# A minibinder meets a dehydrogenase domain

Let's begin with the surface the binder covers. It offers an exposed strand edge and, beside it, a patchwork of loops, strands and helices where nonpolar side chains mingle with acidic ones. It belongs to our target, the NAD binding domain of a Flavobacteriaceae 3-hydroxyacyl-CoA dehydrogenase.

Here is the target: MKIKKVTVFGTGNFGARVAFHTAFNRIDVTVYDRDYSLLEEARTKFREFADIYVKDFGATQEEVETALANIAYSMDITEAAGNADLIIEALPEDLSVKKNFYTELQKTAPKDAIFASTSAGLDPVELSEASGRVDKFVNFHFPVDMDPAGTSEIICLPTIDSTIVDTITQFAEELEMQVIVRKMEQQD

And here is the 67-residue starting binder: RLRKFIITFGGAVITDEEYDEELERFRQKVEDFRRNNGGADSEEAEDAIHQAYAEALRALREIAQSN

In silico complex, binder last:
């Protein structure tokens, strides 16, 4: 499977950076947050990132305008999750918040969509179980500095389908990231 | 510690010891940050945590490339 549509849930600084970099690499992105003012703040962040890419990373104005055009905005979980190949969860670092989100997400997300949490500190086993999609869940750490040689980490549980690992690794490489893969061994 | 991982960068294997050493630095930075800031749950705090993690991953990549 090739990832063509990505939805990022949460438009804080980290989620917004992930969304913009994905869109800059010519992937269609939808961003979700709970209200309009947060999405307007995200729009401002994206313009600031575009300026940085032109100034510091050698991007053309045309490239960043195309990236901005690749970002759609939604306050509706069903609308945002619809047709996504990859759903990236960048919500606050609180298991209860994330678990409540995954409960609502499971009602509407496409059956084949990959779920990825950006959590840095929560237990990946607990996150995978909370997702309700253990065969298509990864814990995915993105570099925050937007360095083209940045290093990501993909944490995989034993329940994951191996084709999903390959798919996510290829996605990270399309974003020009280097990838550390950390695969948990089956305990039996 | 009860969980075992196979950790790779490209074709290179990162040992559990190498990984744990770098991630202990990350955990120490997060603990120090929270202690010094009263356990703040701000967007700034989450940015700092993600930044510390990114630094740990970069260090691991460099270790893997040097072997």
């Amino acid at each position: 499977m090739k990832i063509k549509k990505v939805t990022v849930f949460g438009t804080g600084n980290f989620g917004a950076r992930v969304a913009f970099h994905t869109a800059f690499n010519r992937i269609d992105v939808t961003v979700y947050d709970r209200d309009y003012s947060l999405l307007e703040e995200a729009r401002t962040k994206f313009r600031e990132f575009a300026d940085i890419y032109v100034k510091d990373f050698g991007a053309t104005q045309e490239e960043v305008e195309t990236a901005l055009a690749n970002i759609a905005y939604s306050m509706d979980i069903t609308e945002a999750a619809g047709n996504a190949d990859l759903i990236i969860e960048a919500l606050p670092e609180d298991l209860s918040v994330k678990k409540n989100f995954y409960t609502e997400l499971q009602k509407t997300a496409p059956k084949d969509a990959i779920f990825a949490s950006t959590s840095a500190g929560l237990d990946p086993v607990e996150l995978s179980e909370a997702s309700g999609r253990v065969d298509k869940f990864v814990n995915f750490h993105f570099p925050v500095d937007m360095d083209p040689a940045g290093t990501s980490e993909i944490i995989c549980l034993p329940t994951i389908d191996s084709t999903i690992v390959d798919t996510i690794t290829q996605f990270a490489e399309e974003l020009e990231m280097q990838v550390i893969v950390r695969k948990m061994e089956q305990q039996d | 510690r009860l969980r075992k991982f196979i950790i790779t960068f490209g074709g290179a294997v990162i040992t559990d010891e190498e990984y744990d050493e770098e991630l202990e630095r990350f955990r120490q930075k997060v603990e120090d940050f929270r202690r010094n800031n009263g356990g703040a749950d701000s967007e700034e705090a989450e940015d700092a945590i993600h930044q510390a993690y990114a630094e740990a991953l970069r260090a691991l990549r460099e270790i893997a490339q040097s072997n």

Every structure and binding effect here comes from computation, not experiment. Each step alters the running best, which at first is the starting design.

## The helices and the strand edge

We start with Y19F+H50I. The binder's Tyr19 hydrogen-bonds to target Glu153 and leans on Arg182, while its His50 rests against target Phe14 and Val144. By the model's reckoning, this variant is a far weaker binder than the running best. It cannot be placed reliably. Losing the tyrosine hydroxyl may matter, but we cannot separate the two changes.

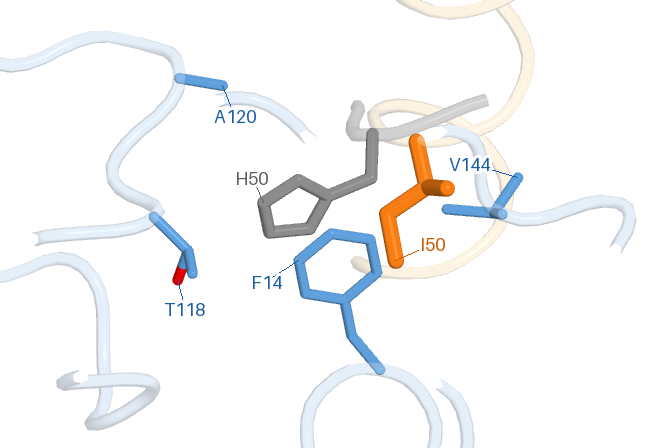
H50I, with the variant laid onto the earlier pose, showing the old side chain in gray, the new in orange, and target Phe14, Thr118, Ala120 and Val144 in blue. Throughout, dashed lines are the polar contacts of just the one model drawn; the text goes by what most predictions agree on, which may be fewer bonds.

Next is K4L. Binder Lys4 lies against target Glu185, and their backbones share a hydrogen bond. Predicted affinity is far lower, with no dependable pose. Perhaps a positive charge suits that acidic neighbor.

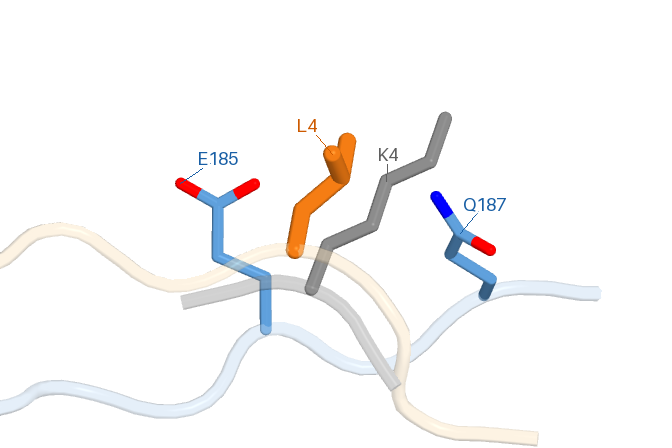
K4L beside target Glu185 and Gln187.

With I6M we reach the binder's strand, where Ile6 pairs backbones with target Lys183 and touches Glu185. The change yields a much looser binder in the model, its position uncertain. Isoleucine's beta-branching favors strands, and flexible methionine may support the pairing less well.

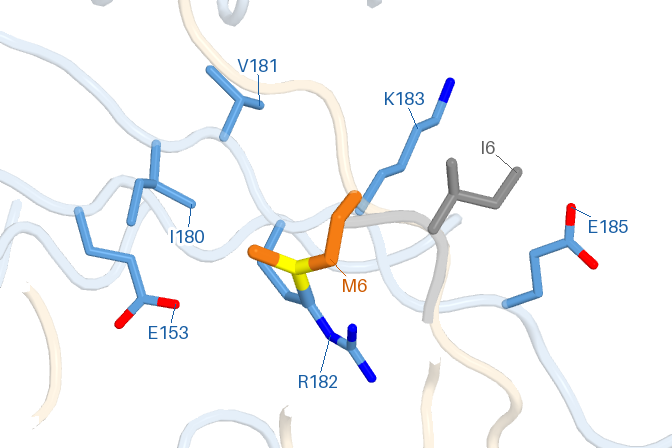
I6M near target Val181, Arg182, Lys183 and Glu185.

Next door, F5V replaces a ring that lies across target Arg182, Lys183 and Met184. Affinity is estimated to be lower than that of the running best. Val5 now pairs with target Lys183 and touches Glu185, as binder Ile6 did, while binder Arg3 loses target Asp123, Val125 and Met184. The ring may keep the strand in register.

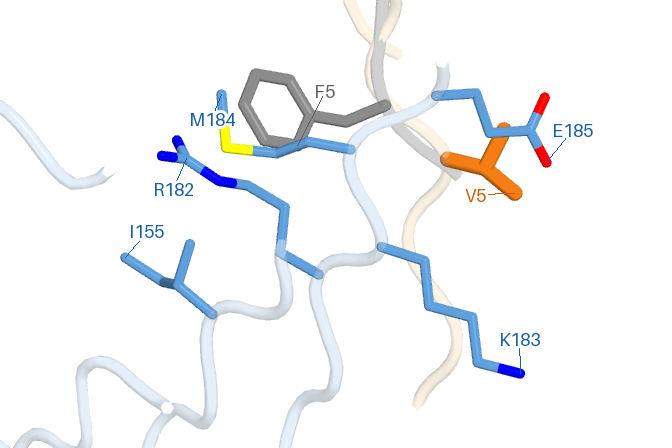
F5V with target Ile155 and Arg182 through Glu185.

## The second helix

L2V+R61H alters binder Leu2, which grazes target Gln187, and binder Arg61, which touches target Gln178 and hydrogen-bonds to Thr151 and the Ala149 backbone. Following these changes, the binder is predicted to bind more weakly. Val2 still grazes Gln187, and His61 keeps Thr151 and Gln178 but misses Ala149. Shorter reach is a plausible cause, though neither change is tested alone.

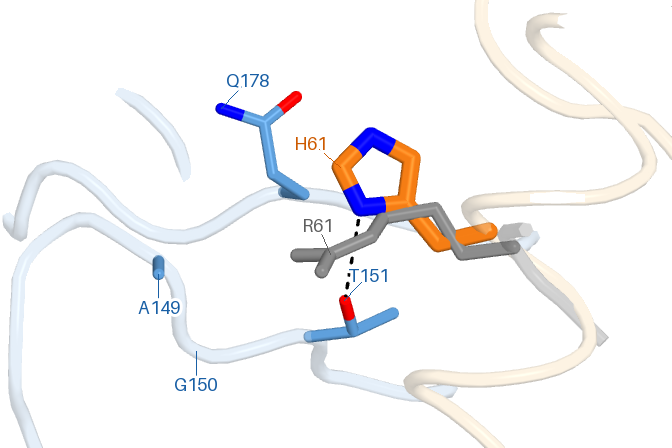
R61H facing target Ala149, Gly150, Thr151 and Gln178.

Now consider Y53S. Binder Tyr53 sits against target Ala120 and His141, hydrogen-bonding to His141 and Glu153. Should the binder carry serine here, its affinity is expected to fall sharply. No trustworthy complex emerges. Serine keeps a hydroxyl, but is probably too short to reach those partners or fill the space.

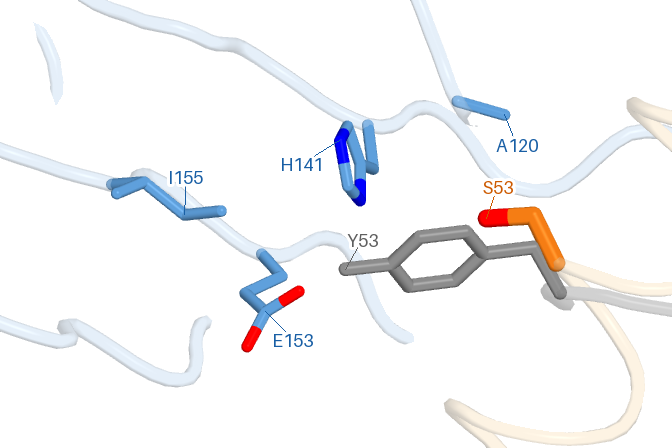
Y53S among target Ala120, His141, Glu153 and Ile155.

## The strand and its flanking loops

I6L returns us to the isoleucine paired with target Lys183 and touching Glu185. The model rates this variant a far weaker binder, and cannot settle on a pose. Leucine, like methionine, is nonpolar without beta-branching, which suggests that shape matters here.

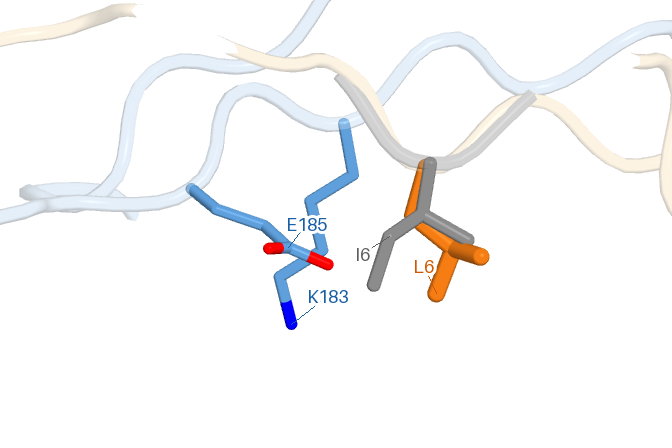
I6L alongside target Lys183 and Glu185.

In R3L, the outgoing arginine forms a salt bridge with target Asp123 and lies over Val125 and Met184. Against the running best, computed affinity is much lower. There is no reliable structure to inspect, but leucine cannot make that salt bridge, a likely cost.

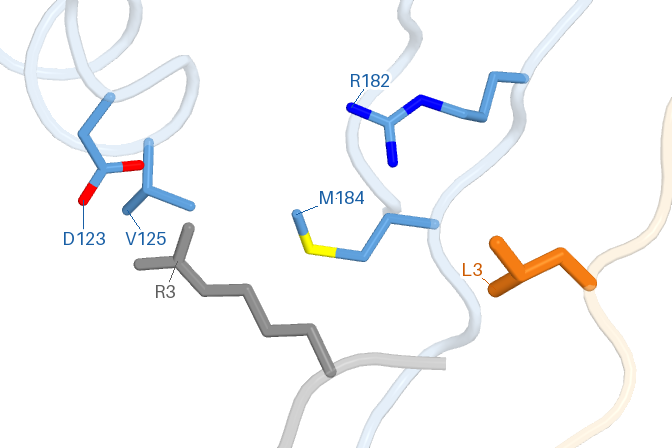
R3L, with the variant laid onto the earlier pose, near target Asp123, Val125, Arg182 and Met184.

R3F+E46Y replaces the same arginine together with binder Glu46, which only skims target Pro92 and Glu93. The pair yields a far looser binder in the prediction. Yet Phe3 meets target Val125, Pro158, Met184 and Gln186, and Tyr46 meets Phe14 and Glu93 and hydrogen-bonds to Thr118. Elsewhere, binder Leu2 and Lys4 engage target Gln187, while Phe5 loses target Lys183 and His50 loses Val144. The gains may not repay the missing salt bridge, though Tyr46 could also be responsible.

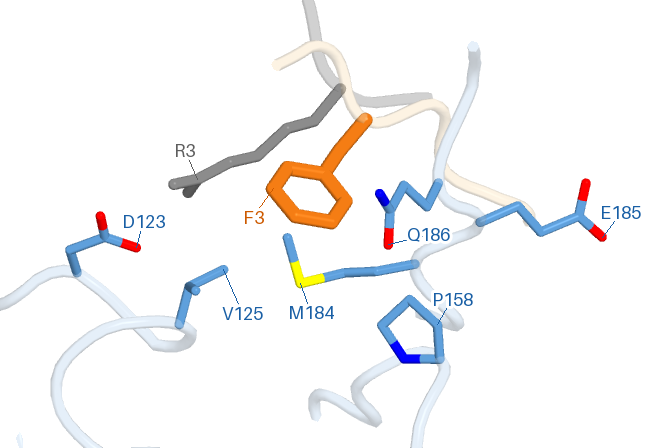
R3F with target Asp123, Val125, Pro158, Met184 and Gln186.

Just past the strand, F9L changes a ring resting on target Gln178, Val179 and Ile180. Estimated affinity is lower than that of the running best. Leucine keeps those neighbors, although binder His50 loses target Val144. The local contacts don't explain the drop.

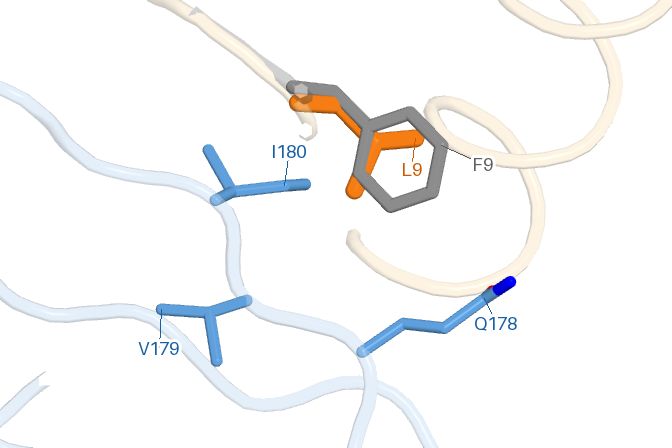
F9L against target Gln178, Val179 and Ile180.

F9Y+I49M adds a hydroxyl to that same ring and replaces Ile49, a binder helix residue that just brushes target Ala120. Following this step, the binder is predicted to bind more strongly, and both changes carry forward. Tyr9 hydrogen-bonds to target Gln178 and keeps Ile180, while Met49 settles against Glu93 and Ala120. Binder Phe26, Glu46 and His50 gain contacts with target Ala120, Pro92 and His141 respectively, though Leu60 leaves target Ile180. The new bond, closer helix packing or both could account for the gain.

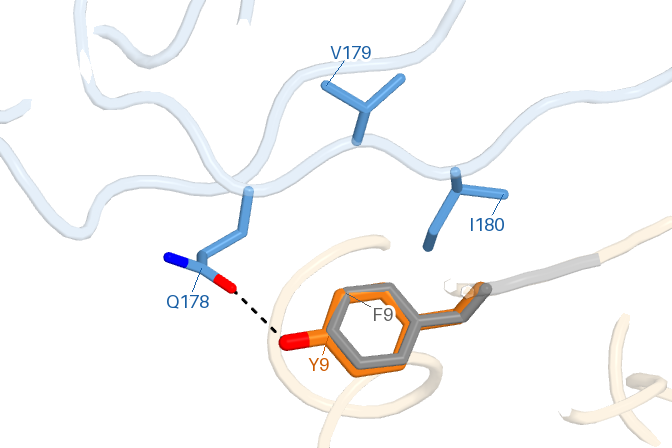
F9Y against target Gln178, Val179 and Ile180.

F5W enlarges the ring spanning target Arg182, Lys183 and Met184. With tryptophan here, affinity is expected to rise, and this becomes the running best. Trp5 retains those neighbors and reaches target Ile155. Recalling valine, we can infer that this site rewards a broad aromatic surface.

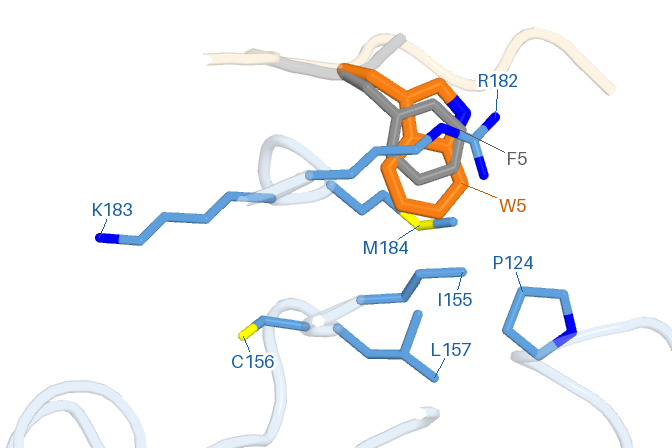
F5W amid target Pro124, Ile155, Leu157 and Arg182 through Met184.

A12T alters a binder loop residue with no lasting target contact. By the model's reckoning, the variant binds about as well as the running best, so we keep alanine. Threonine finds no partner either, which probably explains the tie.

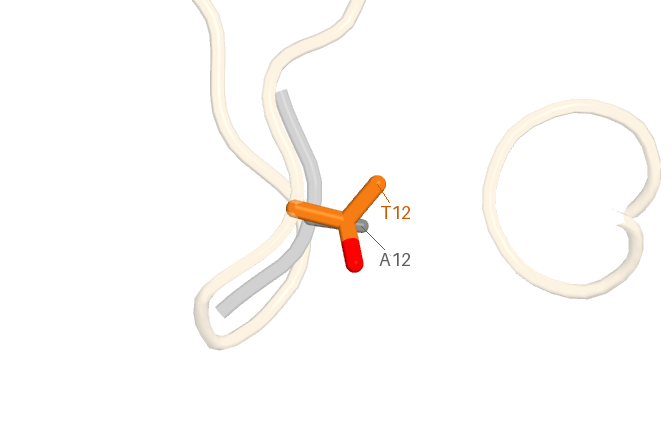
A12T, with no target residue close enough to draw.

R3I+Y9H replaces both the arginine bridging to target Asp123 and the tyrosine bonded to target Gln178. Predicted affinity comes out far lower. Ile3 touches target Arg182 instead, and His9 has no steady partner. Binder Lys4 loses its backbone bond to target Glu185, and Trp5 loses target Ile155 and Met184. Loosening both flanks may unsettle the strand between them.

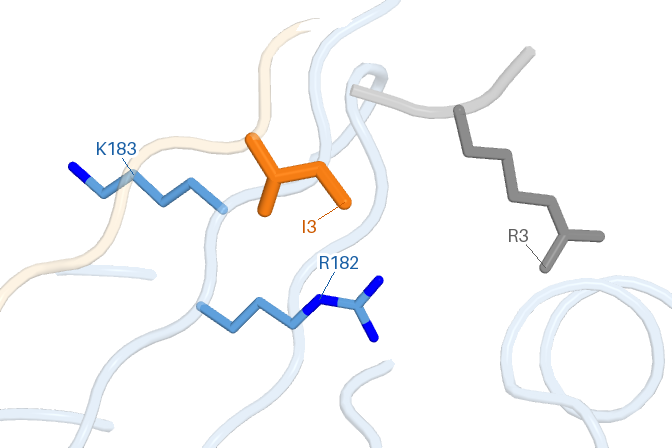
R3I, with the old binder laid onto the new pose, beside target Arg182 and Lys183.

## Around the target's Val144 loop

A54L+L57F enlarges two binder helix residues: Ala54, against target Val144, and Leu57, against Thr151, Ser152 and Glu153. Together they yield a much looser modelled binder, with no convincing placement. Crowding by either or both is a reasonable guess.

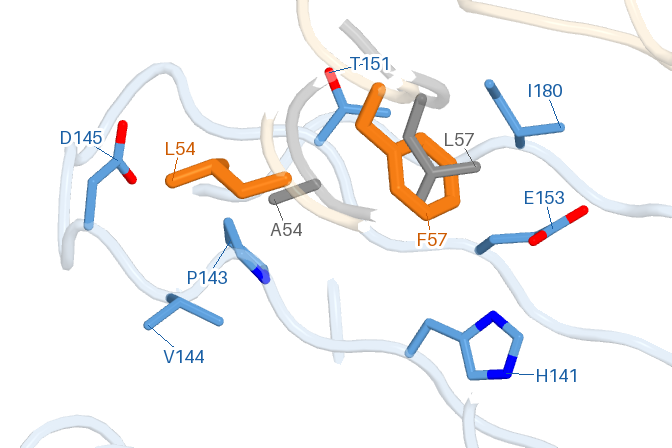
A54L+L57F near target His141, Val144, Thr151, Glu153 and Ile180.

R1S+A54S changes that same alanine beside target Val144, plus binder Arg1, which has no steady contact. Affinity is estimated to be higher, making this the running best. Ser1 remains free, while Ser54 keeps Val144 and hydrogen-bonds to its backbone. That bond, gained with little added bulk, is the likelier explanation, though the changes are not tested apart.

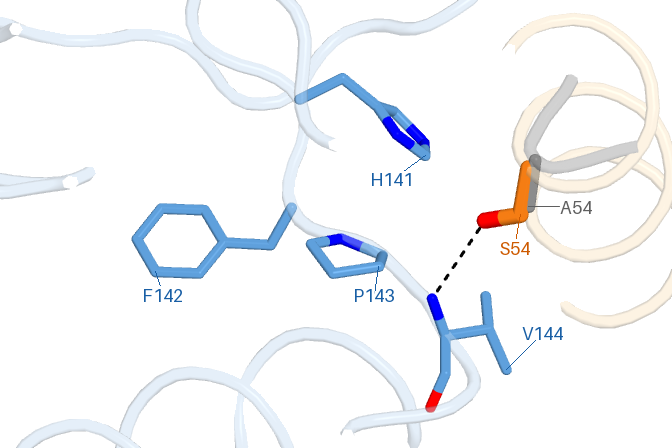
A54S beside target His141, Phe142, Pro143 and Val144.

In R25K+Q51E, binder Arg25 has no regular target partner, and Gln51 lightly touches target Val144 and Asp145. Afterward, the binder is predicted to bind about as strongly as before, and neither change is kept. Lys25 stays unengaged and Glu51 rests against Val144, apparently to little effect.

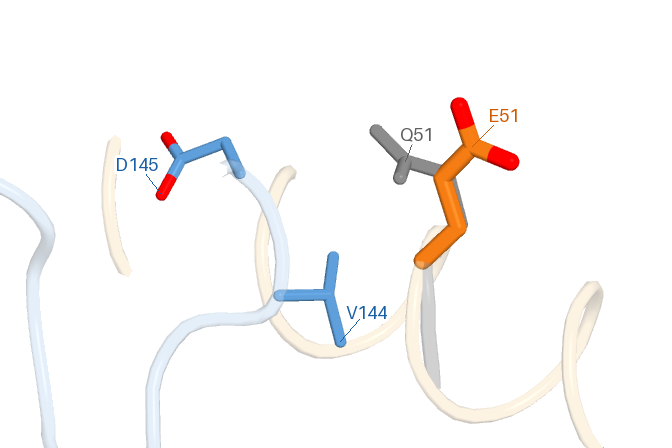
Q51E next to target Val144 and Asp145.

## The whole interface

The best design carries R1S+F5W+F9Y+I49M+A54S. It has a confidently modelled interface and is predicted to bind far better than the start.

Its sequence is: SLRKWIITYGGAVITDEEYDEELERFRQKVEDFRRNNGGADSEEAEDAMHQAYSEALRALREIAQSN

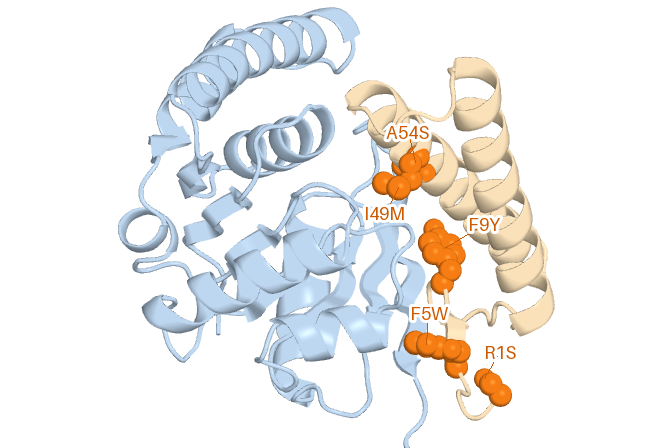
The final complex, with the target pale blue, the binder pale orange and side chains that differ from the start as orange spheres.

So what does this target want? Along its strand edge, the predictions favor backbone pairing, with beta-branched isoleucine at binder position 6 and a large aromatic, tryptophan, at 5. They favor keeping binder Arg3 and Lys4 beside target Asp123 and Glu185, and a ring at 9, where tyrosine can bond to target Gln178.

On the helices, the favored design keeps Tyr19 and Tyr53 bonded to target Glu153, His50 bonded to target His141, and the long Arg61 reaching target Ala149. It adds flexible methionine at 49 and small, polar serine at 54, each supported only as part of a pair.

The predictions argue against nonpolar replacements at 3 and 4, losing beta-branching at 6, shrinking the rings at 5, 9 or 53, and enlarging 54 and 57 together.